The target is a glyoxalase-like domain-containing protein from an unclassified Lysobacter, possibly just one domain of it.

Target sequence: MTQLSAAAVMFVDNVDRISAFYRGVAAMTVVHADDEHVVLEAAGFQLIVHAIRYSDAGETTTYPLREDGCIKLCLPVSDIDTARSVAVGLGGELWPPEREWQARGVRVCDGRDPEGNVFQLRQSVS

Starting minibinder: GRRRREEEYRRLFEEAYDAYLRARGREGFDDPPGRLEIAADIELQDDFFRFARRYARREGREDAIDAIYVDFNRAAEEAERRLQ

In silico complex, binder last:
Amino acid sequence: MTQLSAAAVMFVDNVDRISAFYRGVAAMTVVHADDEHVVLEAAGFQLIVHAIRYSDAGETTTYPLREDGCIKLCLPVSDIDTARSVAVGLGGELWPPEREWQARGVRVCDGRDPEGNVFQLRQSVS
Amino acid sequence: GRRRREEEYRRLFEEAYDAYLRARGREGFDDPPGRLEIAADIELQDDFFRFARRYARREGREDAIDAIYVDFNRAAEEAERRLQ
Repeated sequence: MTQLSAAAVMFVDNVDRISAFYRGVAAMTVVHADDEHVVLEAAGFQLIVHAIRYSDAGETTTYPLREDGCIKLCLPVSDIDTARSVAVGLGGELWPPEREWQARGVRVCDGRDPEGNVFQLRQSVS
Repeated sequence: GRRRREEEYRRLFEEAYDAYLRARGREGFDDPPGRLEIAADIELQDDFFRFARRYARREGREDAIDAIYVDFNRAAEEAERRLQ
């Protein structure tokens, strides 16, 4: 019997690119994949990367930054510096080191994925 | 030059911080204990930095956003020393 995990569904234009991004940047593991979605998992949480029902991905590749969403994905990582290096090669970015912050032994940095979605990385530093 | 630009950035930071406190109904938090309360909380810092980035953009000063983070951390360190 498989135990259910807390999860979020993210609707994206390019499932392969977005799933590769979070796999590389946040070390998430693929636990299921098909033509329409990839299920990623880390720390007891599942991120379900799902194709948009309609698609205009062939129309544009420019994505505005989605900075003011009501939900921000926060993912643990072992090393923000490594994640920053990886993010560039996968079509996204982490903000520069000057925009990091820290409290109670947790180092924090925001970034954007290849489709402009803002996320946050958290690193334990004690 | 560089000194004058650093003073401009610091002034923008102080304006953004004061505006943040007013927007959150926390006018009494401009003393060292108030700054330390924000600095000790990841979510309060996230809230302040998001507010401050929007404030800087409205002022046409997106170039100063990195400096806001640096100046906040400096102000928090100074506040900690004063309370020791």

All structures and binding effects here were computed, and none was measured.

## Variant 1: F49Y+I65E+Y69A

F49Y+I65E+Y69A ranked far worse than the starting design, which remained the parent. In the parent, binder Phe49 on helix 3 lay against target Trp101, while Ile65 and Tyr69 on helix 4 covered target Arg99, with Tyr69 also reaching Glu98. The variant could not be placed reliably on the target. Removing a ring and making the other positions more polar probably cost nonpolar contact, though no single mutation can be blamed.

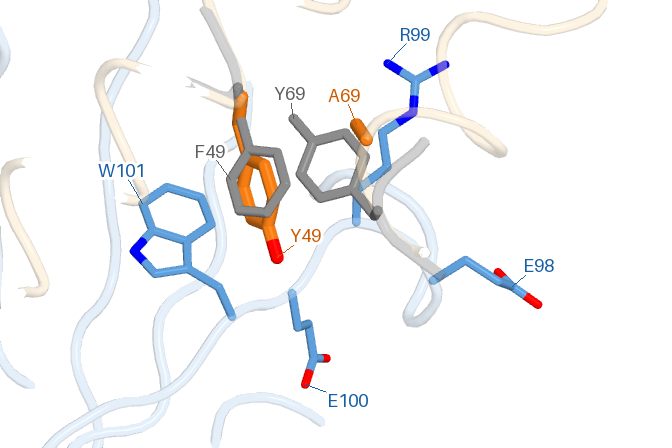
Y69A and F49Y laid onto the parent's pose near target Glu98, Arg99 and Trp101, with old side chains gray, new ones orange and target residues blue. Each close-up shows one of several predicted models, with close polar atoms joined by dashes; the discussion ignores those that don't recur across predictions.

## Variant 2: E59R+D66N

With E59R+D66N, predicted binding improved, and this became the parent. Binder Asp66 had formed a salt bridge with target Arg99 but also sat against the negative Glu98. Neutral Asn66 touched both and hydrogen-bonded to Arg99, so it plausibly kept a useful interaction while shedding the repulsion. Binder position 59 had no persistent target contact either way, although its contribution cannot be excluded.

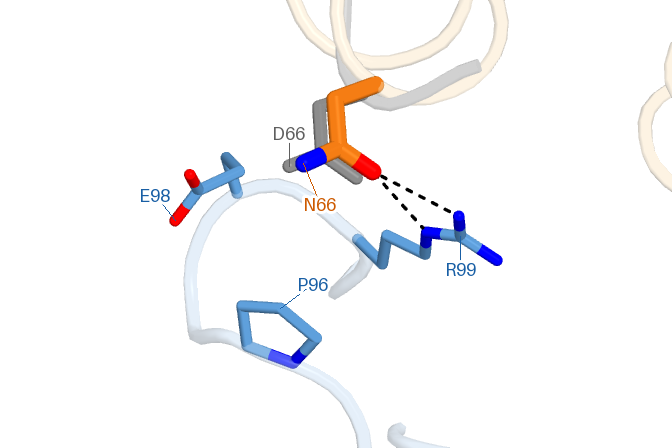
D66N beside target Pro96, Glu98 and Arg99.

## Variant 3: P32L+A40M+Q84R

P32L+A40M+Q84R ranked better, and all three mutations were carried forward. Binder Ala40, on helix 2, had a backbone hydrogen bond to target Arg104. Met40 kept it and added side-chain contact, as a flexible nonpolar group can along an arginine's stem. That may explain the gain, since binder positions 32 and 84 stayed clear of the target, but it was not tested alone. Meanwhile, binder Ile65 and Asn66 lost their packing against target Arg99.

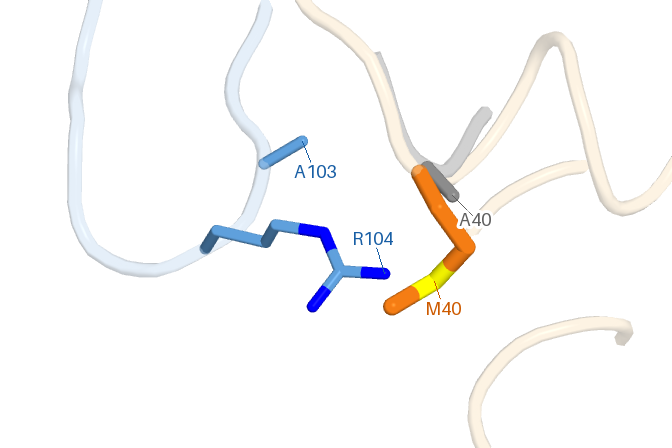
A40M next to target Ala103 and Arg104.

## Variant 4: I42P+Q45R

I42P+Q45R made binding far less likely by the model, and was dropped. Binder Ile42 had hydrogen-bonded through its backbone to target Trp101 and nestled among Trp101, Gln102, Ala103, Val106, Val108 and Arg122. Binder Gln45 had touched Trp101 and hydrogen-bonded to the target backbone at Gln102. No dependable pose emerged. Proline probably cannot fill that largely nonpolar patch, and arginine may be too long to replace the glutamine.

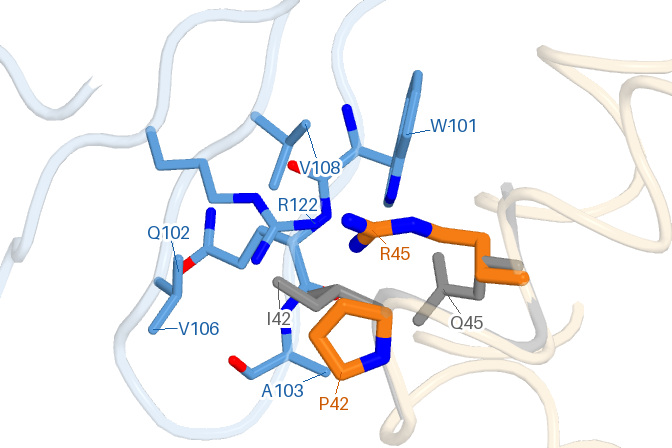
I42P and Q45R overlaid on the parent's pose, with target Trp101, Gln102, Ala103, Val106, Val108 and Arg122.

## Variant 5: R54Q+Y69E

Predicted binding fell sharply with R54Q+Y69E, so the parent stayed. Binder Arg54 had only grazed target Asp68, whereas Tyr69 now rested against target Arg99 and Trp101. The model found no convincing arrangement for the variant. Y69E is the likelier cause, because it exchanged a broad ring for a negative charge not far from target Glu98.

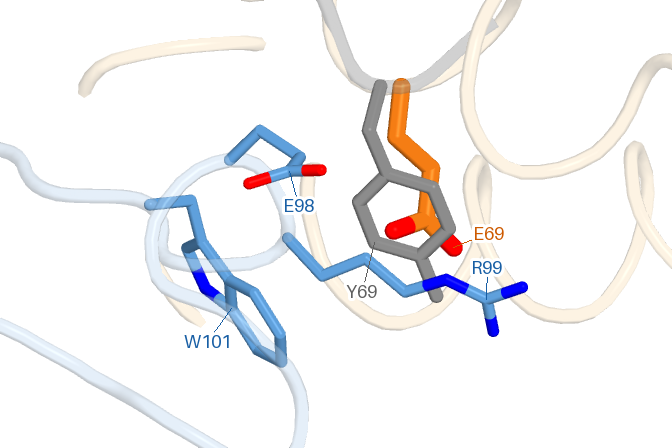
Y69E superimposed on the parent's pose near target Glu98, Arg99 and Trp101.

## Variant 6: M40A+D46E

M40A+D46E ranked far below the parent and was not kept. Binder Ala40 retained the backbone bond to target Arg104 but lost the side-chain contact. Binder Glu46 reproduced what Asp46 had done: a salt bridge to target Lys72, a hydrogen bond to Gln120 and contact with Trp101, all close to the like-charged Asp110.

Elsewhere, binder Ile42 lost target Arg122, while binder Ile65 regained target Arg99 and binder Arg57 came near its positive charge. The longer acid may have nudged the helix, but the contacts do not fully explain so large a drop.

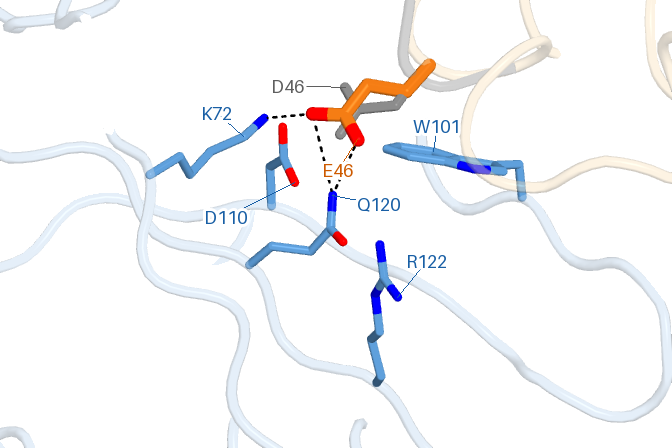
D46E among target Lys72, Trp101, Asp110, Gln120 and Arg122.

## Variant 7: I42P+D46H+R54L

For I42P+D46H+R54L, predicted binding was greatly reduced, and the parent was retained. The complex was too uncertain to assign contacts. Beyond shrinking binder Ile42, the variant removed the charge that paired Asp46 with target Lys72, as well as Arg54's glancing contact with target Asp68. Either of the first two changes could plausibly have been enough.

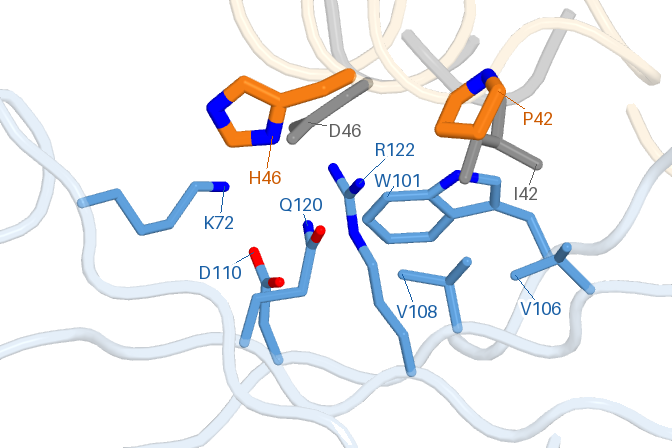
I42P and D46H placed on the parent's pose, with target Lys72, Trp101, Val106, Val108 and Gln120.

## Variant 8: R57H+I65E

The R57H+I65E variant was much less likely to bind, by the model, and was discarded. Binder Arg57 had formed a salt bridge with target Glu67, but the shorter, mostly neutral His57 made no lasting contact. Binder Glu65 gained a salt bridge to target Arg99, which Ile65 had merely brushed. However, binder Ile42 lost contact with target Gln102, Ala103 and Arg122, suggesting that trading one ion pair for another shifted the binder at the expense of its fit.

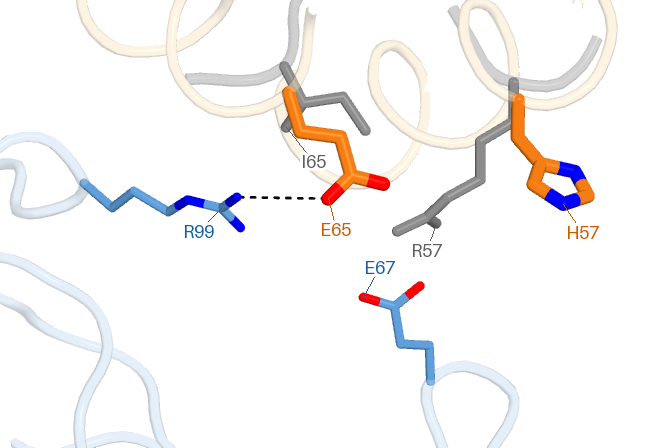
I65E and R57H with target Arg99 and Glu67.

## Variant 9: I42P+D71L+N73R

I42P+D71L+N73R also ranked far worse, leaving the parent in place. On binder helix 4, Asp71 had not engaged the target, while Asn73 had hydrogen-bonded to the backbone of target Glu100. No trustworthy pose was obtained. Arginine may have disrupted that short-range bond, but with Ile42 replaced too, the importance of Asn73 remained open.

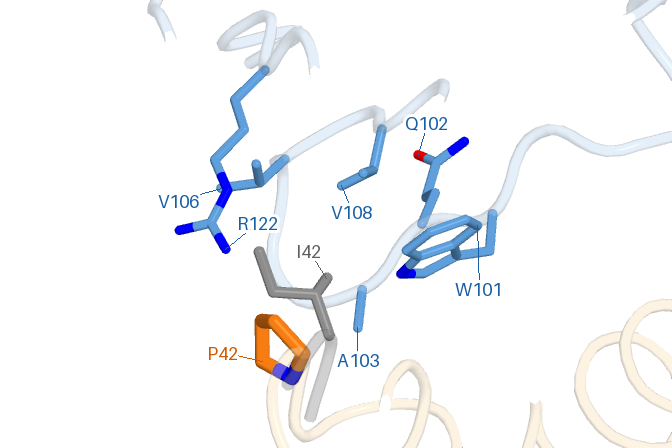
I42P laid over the parent's pose beside target Trp101, Ala103, Val106 and Val108.

## Variant 10: R53T+R54I

R53T+R54I reduced predicted binding and was set aside. Binder Arg53 had formed a salt bridge with target Glu67, which Thr53 scarcely reached, and Ile54 lost the faint contact with target Asp68. Removing positive charge opposite this acidic loop probably hurt.

Farther away, binder Ile42 lost its backbone bond to target Trp101 and its packing against Trp101 and Gln102. Binder Ile65 and Asn66 settled back against target Arg99, apparently without making up the difference.

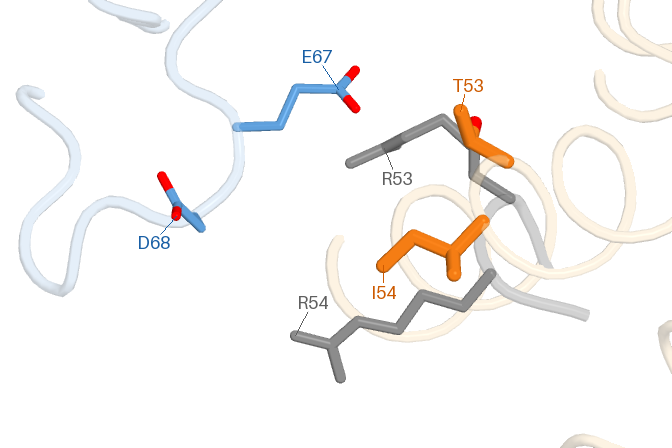
R53T and R54I opposite target Glu67 and Asp68.

## Variant 11: I42P+Y55R+D71L

By the model, I42P+Y55R+D71L was far less likely to bind, and it was not carried forward. Binder Pro42 kept the backbone bond to target Trp101, but its ring touched only Ala103 and Arg104, giving up Trp101, Gln102, Val106, Val108 and Arg122. Binder Gln45 lost its bond to the target backbone, although binder Asp41 gained a salt bridge with target Arg104.

Binder positions 55 and 71 made no stable target contact before or after. Together with the other Pro42 variants, this suggests that filling the nonpolar patch mattered, though effects on the binder's fold remain possible.

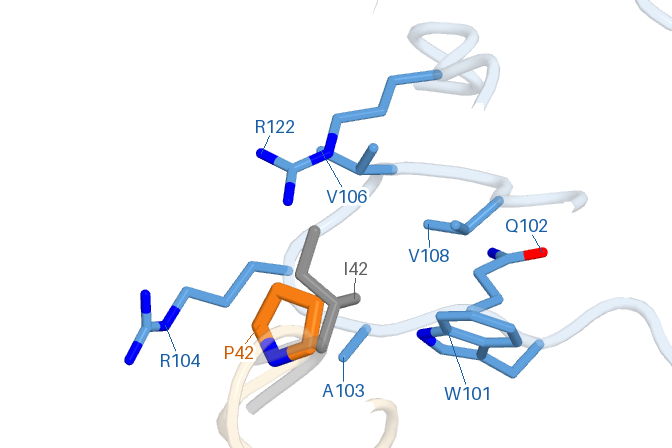
I42P with target Trp101, Ala103, Arg104, Val106 and Val108.

## Variant 12: A39E+Q45N

A39E+Q45N ranked well below the parent, a large loss, and was dropped. Binder Ala39 had lightly touched target Gln102 and Ala103, and Glu39 held neither contact. Binder Asn45 still lay against target Trp101 but missed the Gln102 backbone, probably because it is one carbon shorter than glutamine. Binder Asn73 gained contact with Trp101, while binder Ile42 came away from target Trp101, Gln102 and Arg122. Either mutation could have caused that rearrangement.

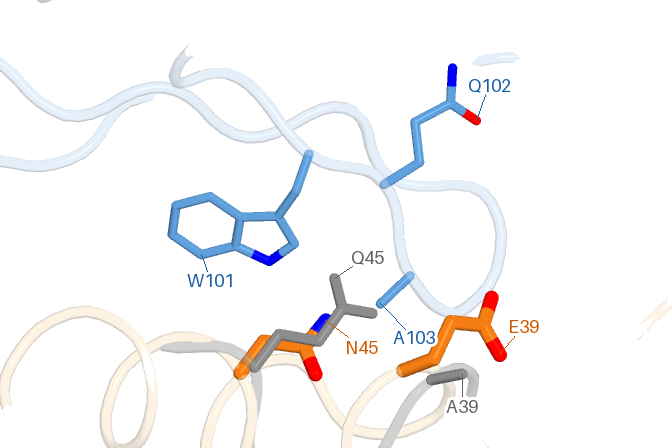
Q45N and A39E near target Trp101, Gln102 and Ala103.

## Variant 13: Q45Y+F49I+Y69W

Predicted binding dropped steeply for Q45Y+F49I+Y69W, and the parent stood. Binder Gln45, Phe49 and Tyr69 had all bordered target Trp101, and replacing them together left the binding mode uncertain. The variant enlarged two side chains, removed the Phe49 ring and gave up the Gln45 amide. Shape around the tryptophan seemed to matter more than simply supplying hydrophobic bulk.

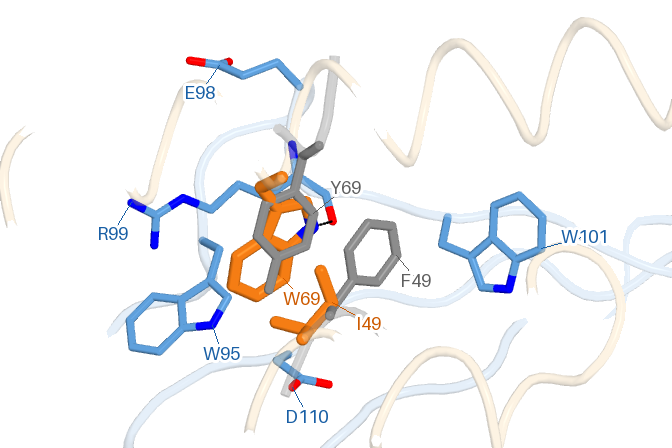
Y69W and F49I with target Trp95, Glu98, Arg99, Trp101 and Asp110.

## Variant 14: D46L+R54A

D46L+R54A ranked far worse and was not adopted. The model could not dock it with any certainty. Leucine resembles binder Asp46 in shape but can neither pair with target Lys72 nor hydrogen-bond to Gln120, so it probably left those groups unsatisfied. Binder Arg54's contact with target Asp68 had been marginal, though losing its charge may have contributed.

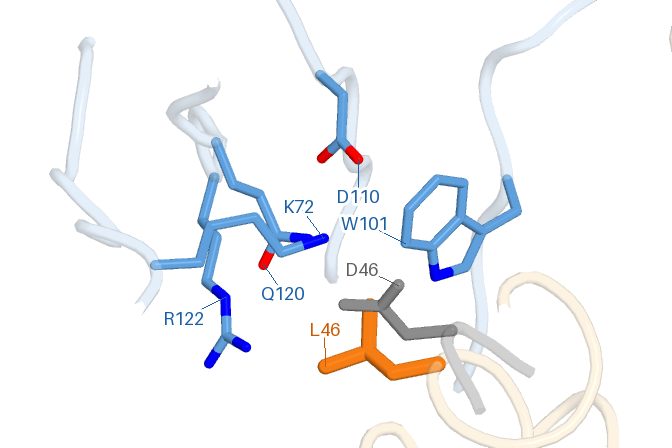
D46L overlaid on the parent's pose among target Lys72, Trp101, Asp110 and Gln120.

## Variant 15: E27R+E43D

E27R+E43D improved predicted binding and became the parent. Binder Asp43 kept the salt bridge that Glu43 had made with target Arg122, and position 27, in a binder loop, remained out of steady contact. The contacts do not explain the gain. A shorter acid may hold the ion pair with less flexibility, or the binder's more positive net charge may have helped.

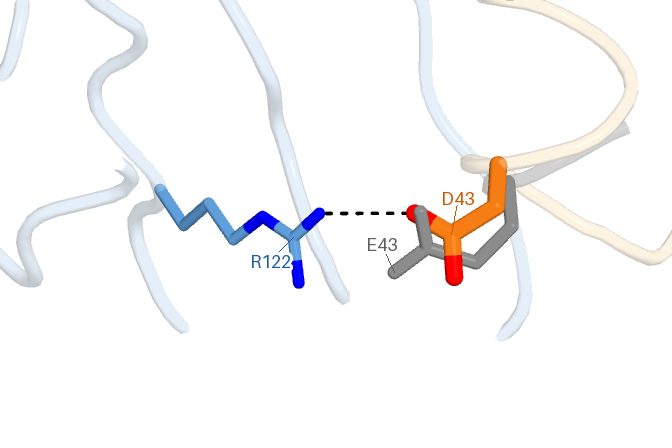
E43D beside target Arg122.

## Variant 16: D46W+R57Y

With D46W+R57Y, binding was far less likely by the model, and the variant was dropped. It gave no reliable complex. Both mutations removed salt bridges, from binder Asp46 to target Lys72 and from binder Arg57 to target Glu67. Aromatic rings cannot supply those charges, and tryptophan probably also crowded the polar site at position 46.

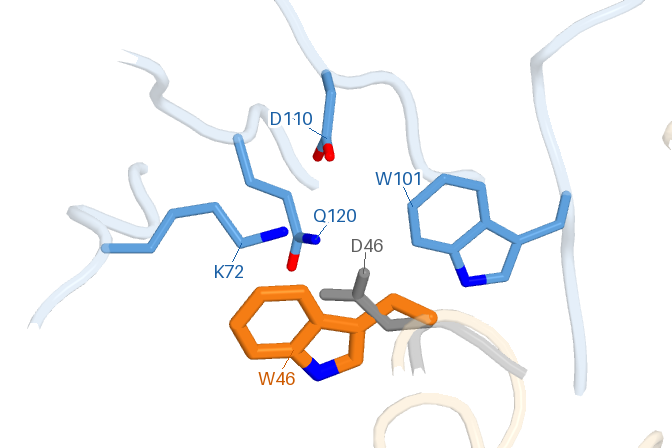
D46W superimposed on the parent's pose near target Lys72, Trp101, Asp110 and Gln120.

## What the target wants from a binder

The best design was variant 15, carrying E27R+P32L+A40M+E43D+E59R+D66N+Q84R. It ranked far better than the start, with a confidently predicted interface.

Final sequence: GRRRREEEYRRLFEEAYDAYLRARGRRGFDDLPGRLEIAMDIDLQDDFFRFARRYARRRGREDAINAIYVDFNRAAEEAERRLR

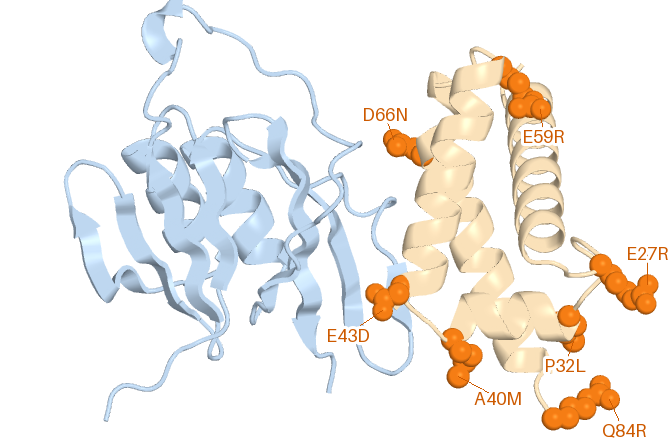
The final complex, with the target pale blue, the binder pale orange and side chains that differ from the start as orange spheres.

The predictions favor a close fit around target Trp101. On the binder, that means branched, nonpolar Ile42 reaching target Val106 and Val108, rings at Phe49 and Tyr69, and Gln45 with enough length to bond to the target backbone at Gln102.

Around this core, they favor matched charges: binder Asp46 with target Lys72 and Gln120, binder Asp43 with target Arg122, and binder Arg53 and Arg57 with target Glu67. At the edges, binder Met40 lay along target Arg104, and neutral Asn66 ended up hydrogen-bonded to both target Glu98 and Arg99. Binder Val70 touched target Glu98, and Asn73 bonded to the target backbone at Glu100.

The predictions argue against proline at binder position 42, replacing Asp46 even with glutamate, reshaping the residues around target Trp101, and removing the arginines facing target Glu67. Every variant combined mutations, so these preferences for individual positions are inferences.